# Side-chain replacements in an antibody Fv against a PAS domain protein

The target is a PAS domain S-box-containing protein from *Catenuloplanes indicus*.

Target sequence: MAAAVMLPAGLSGADAETWLHEAPFGLLAQDDAADPRFVYANRTAQWLFGYDREEFTGLPSRLSAAAADRTARAEFLESVRRNGFVRGYRGLRVTREGRPFWTEDVTVWNLEAGQAALIPRWTDA

Starting Fv, with heavy (HC) and light (LC) chains each numbered sequentially: VH: QVQLQQPGTELVKPGASVKLSCKASGYTLSYDTMHWVKQRPGQGLEWIGHIGLVTGKTNYNEKFKRMATLTVDKSSSTAYMQLSSLTSEDSAVYYCARSEEKSDGSYAYWGQGTSVTVSS VL: EIQMTQTTSSLSASLGDRVTISCRASQDIKRSLNWYQQKPDGTVKLLIYYAFLLHSGVPSRFSGSGSGTDYSLTISNLEQEDIATYFCQQLYDEPQTFGGGTKLEIK

All structures and outcomes described here are computational predictions, not measurements.

## Contacts with the target's helix and strands

The first design combines HC p.Asn59His with LC p.Tyr49Arg, p.Tyr50Ser and p.Leu91Phe, and is expected to weaken the complex greatly. In the parent sequence, LC Tyr49 rests on target Leu92, while LC Tyr50 covers target Ala66, Val94 and Pro100 and hydrogen-bonds to the Gly98 backbone. The variant cannot be placed reliably, plausibly because this nonpolar patch loses two aromatic partners.

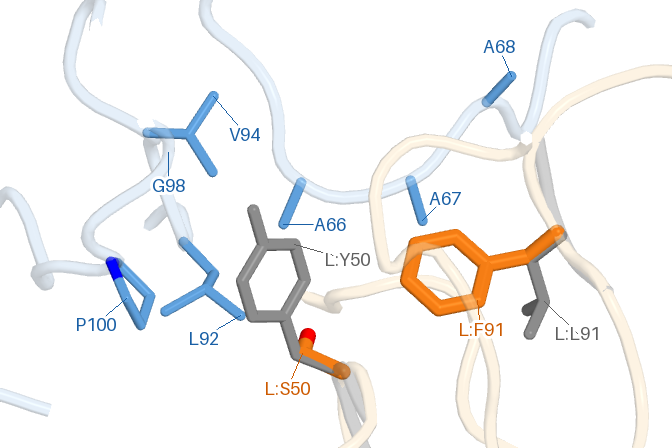
LC p.Tyr50Ser and p.Leu91Phe are overlaid on the parent pose near target Ala68, Val94 and Pro100, with old side chains gray, new ones orange and target residues blue. Dashes in these pictures mark polar contacts in a single prediction; the discussion ignores those that don't recur across predictions.

HC p.Tyr31Ser with p.Leu53Thr makes the Fv bind far worse in prediction. HC Tyr31 lies against target Phe76, and HC Leu53 grazes target Glu75. Shrinking both leaves no dependable pose, although these few contacts do not establish why.

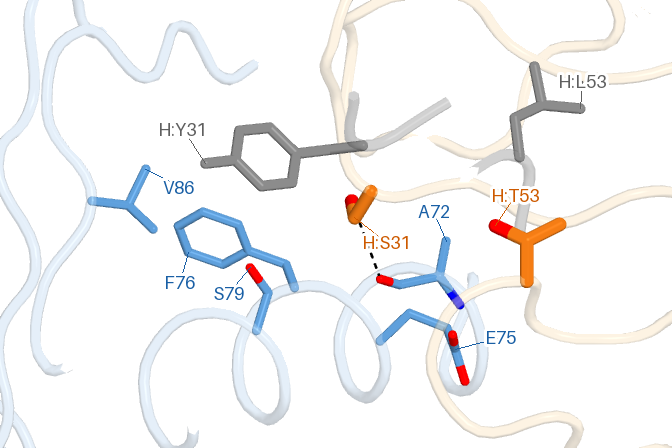
HC p.Tyr31Ser and p.Leu53Thr are shown near target Glu75 and Phe76.

For HC p.Thr58Ile with LC p.Tyr50Arg, the computed verdict is strongly unfavorable. The binding mode becomes uncertain. HC Thr58 has no stable contact to lose, so suspicion falls on exchanging the LC Tyr50 ring for a flexible, charged side chain.

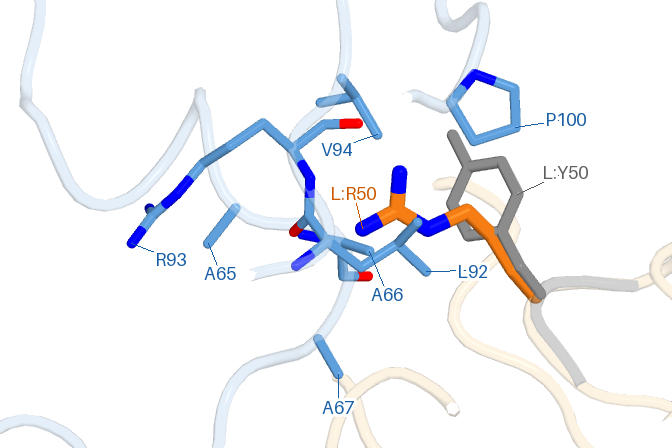
LC p.Tyr50Arg is overlaid on the parent pose near target Ala66, Val94 and Pro100.

The design carrying HC p.Thr33Arg and p.Ser103Leu with LC p.Ser32Val is predicted to be a much weaker binder. HC Thr33 sits against target Ala72, and HC Ser103 touches target Tyr89 and hydrogen-bonds to the Arg90 backbone. No reliable pose emerges; arginine may crowd the helix, and leucine has no hydroxyl to offer the strand.

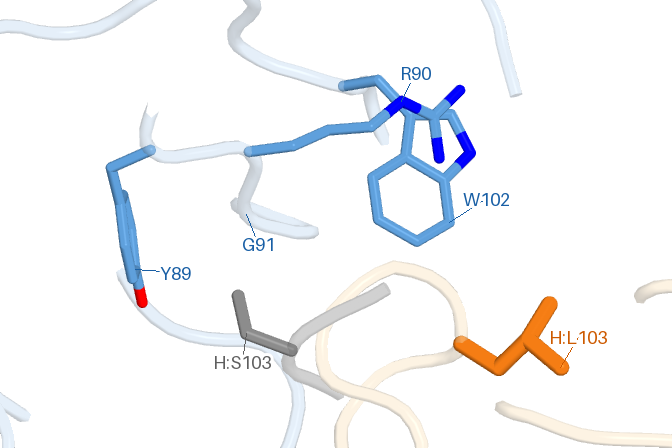
HC p.Ser103Leu is overlaid on the parent pose near target Tyr89 and Arg90.

Compared with the parent sequence, HC p.Ser103Met with LC p.Tyr50Arg shows a large loss of predicted affinity. Both replacements remove a hydroxyl from a residue bonded to the target backbone, and the complex is again poorly defined. The starting Fv remains the parent sequence.

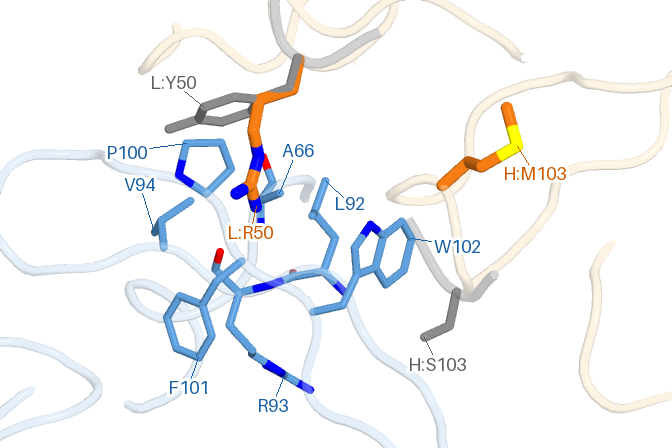
LC p.Tyr50Arg and HC p.Ser103Met are overlaid on the parent pose near target Val94, Pro100 and Trp102.

## CDR-H3 and its neighbors

The pair HC p.Glu100Thr and p.Lys102Ser outperforms the parent sequence in prediction. HC position 100 has no steady contact before or after, while HC 102 trades target Trp102 for Arg90. Removing a positive charge near that arginine may help, though neither replacement is tested alone. Both are carried forward.

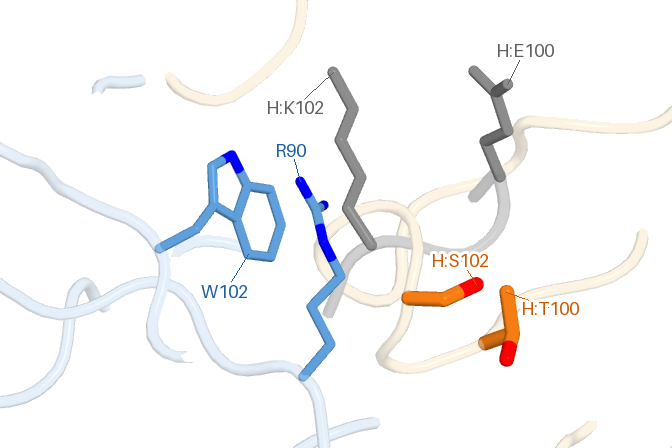
HC p.Lys102Ser and p.Glu100Thr are shown with target Arg90 and Trp102.

HC p.Ser30Thr, p.Thr33Val and p.Glu101Ser together are expected to strengthen the complex. Where HC Glu101 only skims the target, serine hydrogen-bonds to target Asp69 and Tyr89, suggesting that a small, neutral side chain fits better beside the aspartate. HC position 33 shifts from target Glu75 to Thr71 and Ala72, whose methyl groups suit valine, while HC 30 gives up a hydrogen bond to target Ser79. This design becomes the parent sequence.

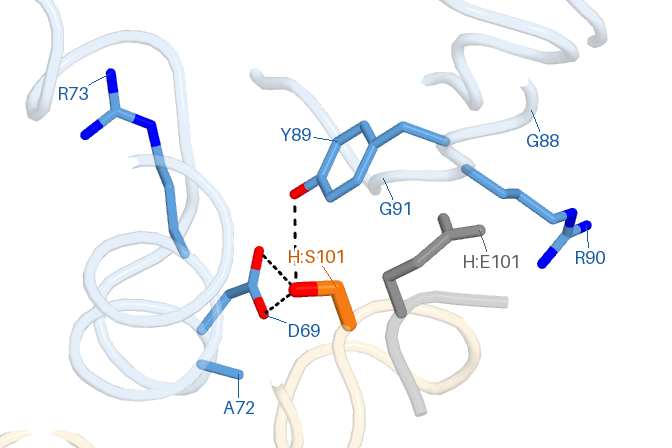
HC p.Glu101Ser is shown near target Asp69, Tyr89 and Arg90.

HC p.Leu53Ile, p.Ser101Ala and p.Gly105Ser with LC p.Leu91Phe make predicted binding far worse. HC Ala101 cannot keep the serine's hydrogen bonds, HC 53 loses its backbone bond to target Glu75, and LC 91 moves from target Ala68 to Ala67. The pose shifts, and a new bond from HC Ser105 to target Asp69 apparently fails to compensate.

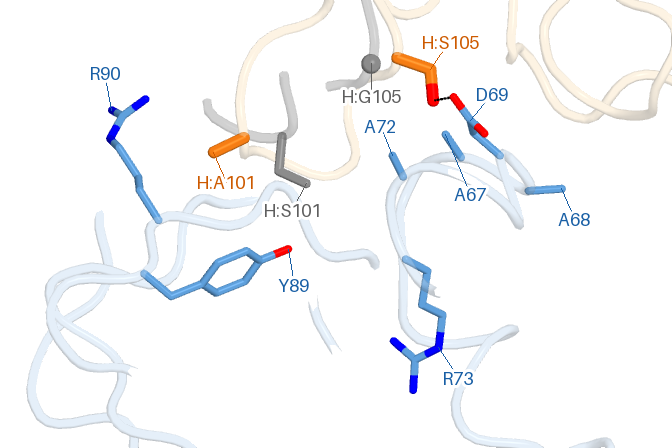
HC p.Ser101Ala and p.Gly105Ser are shown near target Asp69 and Tyr89.

For HC p.Ser101Glu with p.Ser102Thr, the computed call is unfavorable. The restored glutamate makes no lasting contact, forfeiting the bonds to target Asp69 and Tyr89. HC Thr102 leans on target Arg90 but lacks the backbone hydrogen bond seen in the parent sequence.

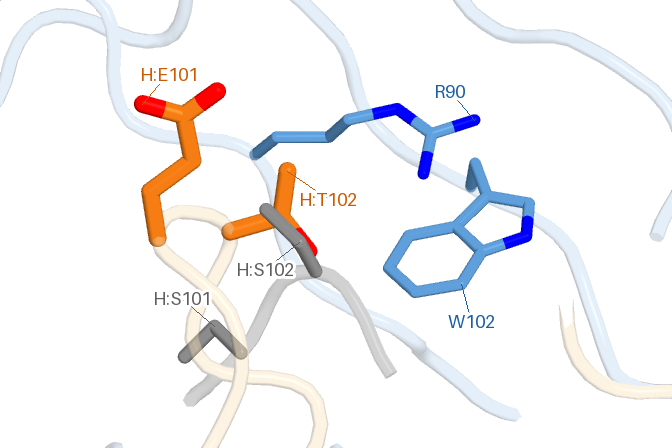
HC p.Ser101Glu and p.Ser102Thr are shown near target Arg90 and Trp102, with the parent overlaid on the new pose.

## The helical face around target Glu75

The design with HC p.Tyr31Trp, p.Val54Ala and p.Gly105Ala and LC p.Ser32Tyr is modelled as a far weaker binder. HC Val54 nestles among target Glu75, Glu78, Ser79 and Arg82, a surface that alanine would cover less fully. The other three replacements add bulk near the target, but without a trustworthy pose the causes cannot be separated.

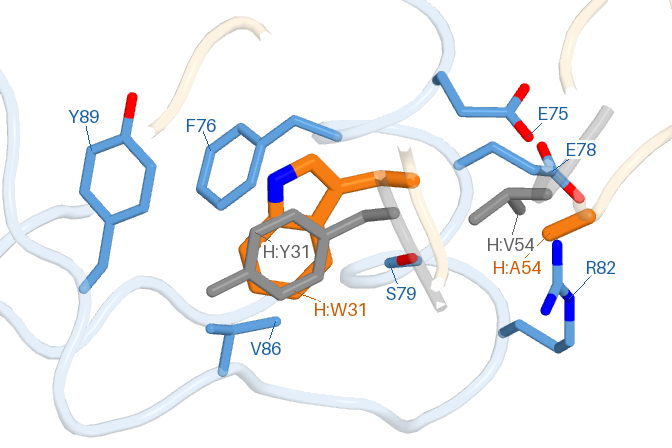
HC p.Tyr31Trp and p.Val54Ala are shown near target Glu75, Phe76, Ser79 and Arg82.

Relative to the parent sequence, HC p.Val33Ile with p.Gly52Ala shows a loss of predicted affinity. Isoleucine keeps the contacts with target Thr71 and Ala72, and HC Ala52 now presses against target Glu75. However, HC Leu53 and Val54 lose their backbone bonds to that glutamate, suggesting that the added bulk holds the loop away.

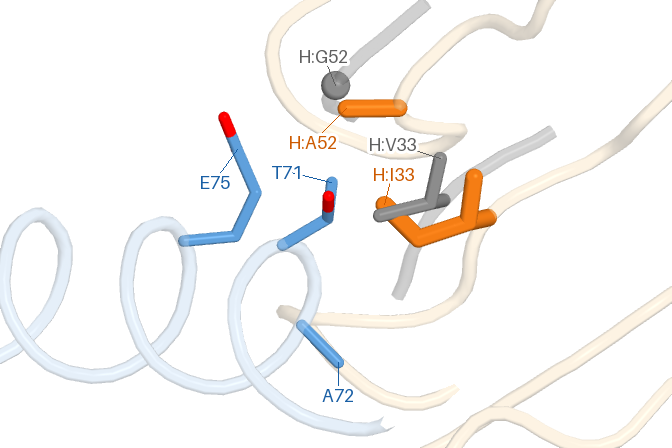
HC p.Val33Ile and p.Gly52Ala are shown near target Thr71, Ala72 and Glu75.

The set HC p.Tyr31Ser and p.Leu53Thr with LC p.Ser32Gln and p.Tyr92Gln is predicted to outperform the parent sequence. LC Gln32 hydrogen-bonds to the backbone of target Ala67 and Ala68, which serine only brushes, while LC 92 loosens its contact with Ala67. HC Ser31 still meets target Glu75 and Phe76, and HC Thr53 keeps the backbone bond to Glu75. HC Ser101 exchanges its earlier bonds for a backbone bond to target Tyr89 and contact with Ala72 and Phe76. The same HC pair fares badly in the starting Fv, so its effect evidently depends on context. All four replacements enter the parent sequence.

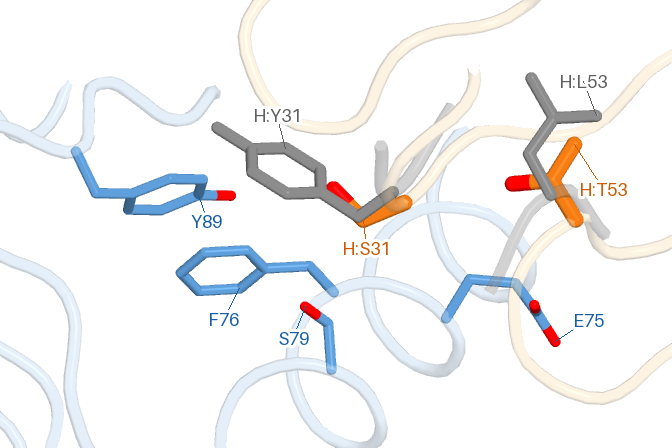
HC p.Tyr31Ser and p.Leu53Thr are shown near target Glu75, Phe76 and Tyr89.

## The LC loops, CDR-H2 and CDR-H3

HC p.Thr100Pro with LC p.Leu53Pro and p.Leu91Val is expected to weaken the complex severely. LC Pro53 retains target Ala125 but loses Pro100, whereas LC Val91 still touches target Ala68. HC Ser101 also loses its bond to target Tyr89, and LC Gln32 its bond to Ala67, perhaps because the prolines distort their loops.

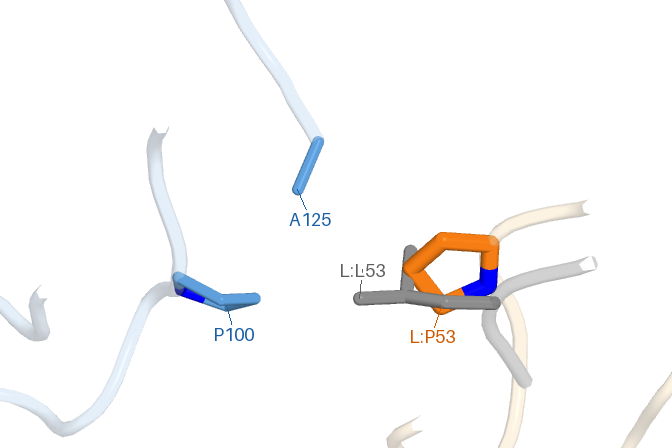
LC p.Leu53Pro is shown with target Pro100 and Ala125.

HC p.Val54Trp, p.Ser102Glu and p.Gly105Phe make the Fv bind worse in the model. Tryptophan preserves the backbone bonds to target Glu75 and Arg82 but no longer lies against Glu75 or Glu78. HC Glu102 gives up target Tyr89, and although HC Phe105 reaches target Ala67 and Ala72, HC Ser101 loses its backbone bond to Tyr89. The larger side chains seem to displace existing contacts.

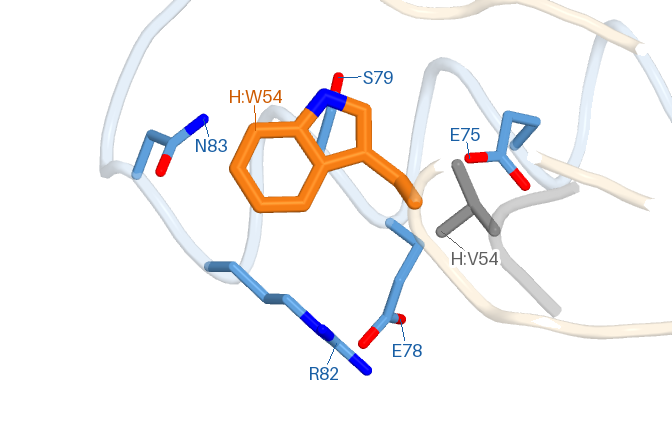
HC p.Val54Trp is shown near target Glu75, Glu78, Ser79 and Arg82.

For HC p.Ser101Glu with LC p.Gln32Ile, p.Leu53Lys and p.Gln92Tyr, the prediction is strongly unfavorable. No credible pose is found. Isoleucine cannot reproduce the side-chain hydrogen bonds of LC Gln32, and charges replace HC Ser101 beside target Phe76 and LC Leu53 beside target Pro100, each a plausible liability.

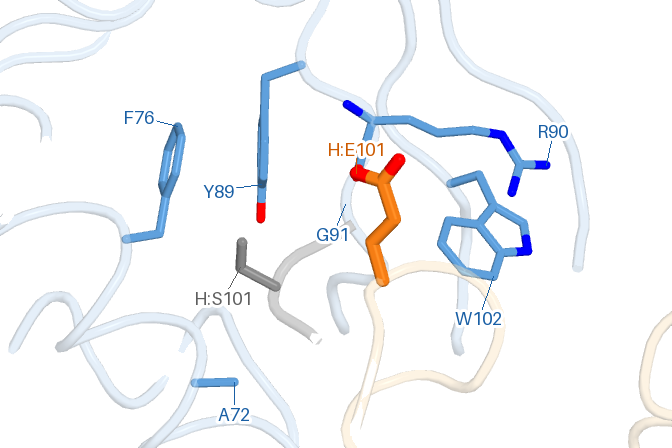
HC p.Ser101Glu is overlaid on the parent pose near target Ala72, Phe76 and Tyr89.

## What the target asks of a binder

The best design carries HC p.Ser30Thr, p.Tyr31Ser, p.Thr33Val, p.Leu53Thr, p.Glu100Thr, p.Glu101Ser and p.Lys102Ser, with LC p.Ser32Gln and p.Tyr92Gln. Its interface is confidently modelled, and it is predicted to bind far better than the starting Fv.

Final sequence: VH: QVQLQQPGTELVKPGASVKLSCKASGYTLTSDVMHWVKQRPGQGLEWIGHIGTVTGKTNYNEKFKRMATLTVDKSSSTAYMQLSSLTSEDSAVYYCARSTSSSDGSYAYWGQGTSVTVSS VL: EIQMTQTTSSLSASLGDRVTISCRASQDIKRQLNWYQQKPDGTVKLLIYYAFLLHSGVPSRFSGSGSGTDYSLTISNLEQEDIATYFCQQLQDEPQTFGGGTKLEIK

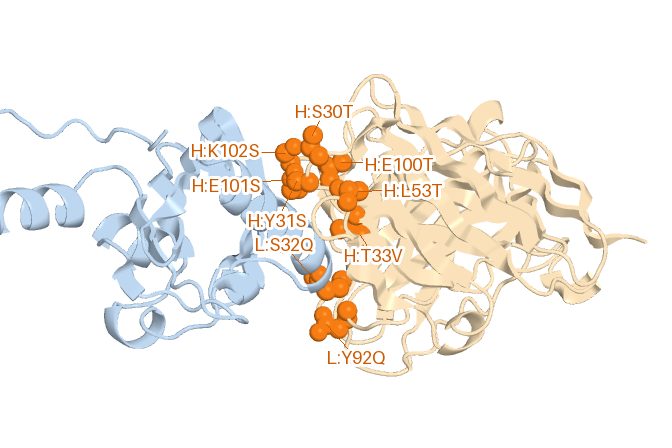
The final complex shows the target in pale blue and the binder in pale orange, with side chains that differ from the start as orange spheres.

Because every design changes several residues, preferences at single positions remain inferences. Along the helix, the predictions favor compact side chains: valine at HC 33 against target Thr71 and Ala72, glycine at HC 52, and valine at HC 54, with the backbone of HC 53 to 55 bonded to target Glu75. Near target Tyr89 they favor small, neutral residues, namely serine at HC 101 and 102.

On the light chain, they favor tyrosine at LC 49 and 50 and leucine at LC 53 over the nonpolar patch of target Leu92, Val94 and Pro100. Target Ala67 and Ala68 appear best served by a hydrogen-bonding glutamine at LC 32, with leucine retained at LC 91.

The predictions argue against charge at HC 101 or on the nonpolar patch, added bulk at HC 52 or 105, long hydrophobic residues at HC 103, and proline at HC 100 or LC 53.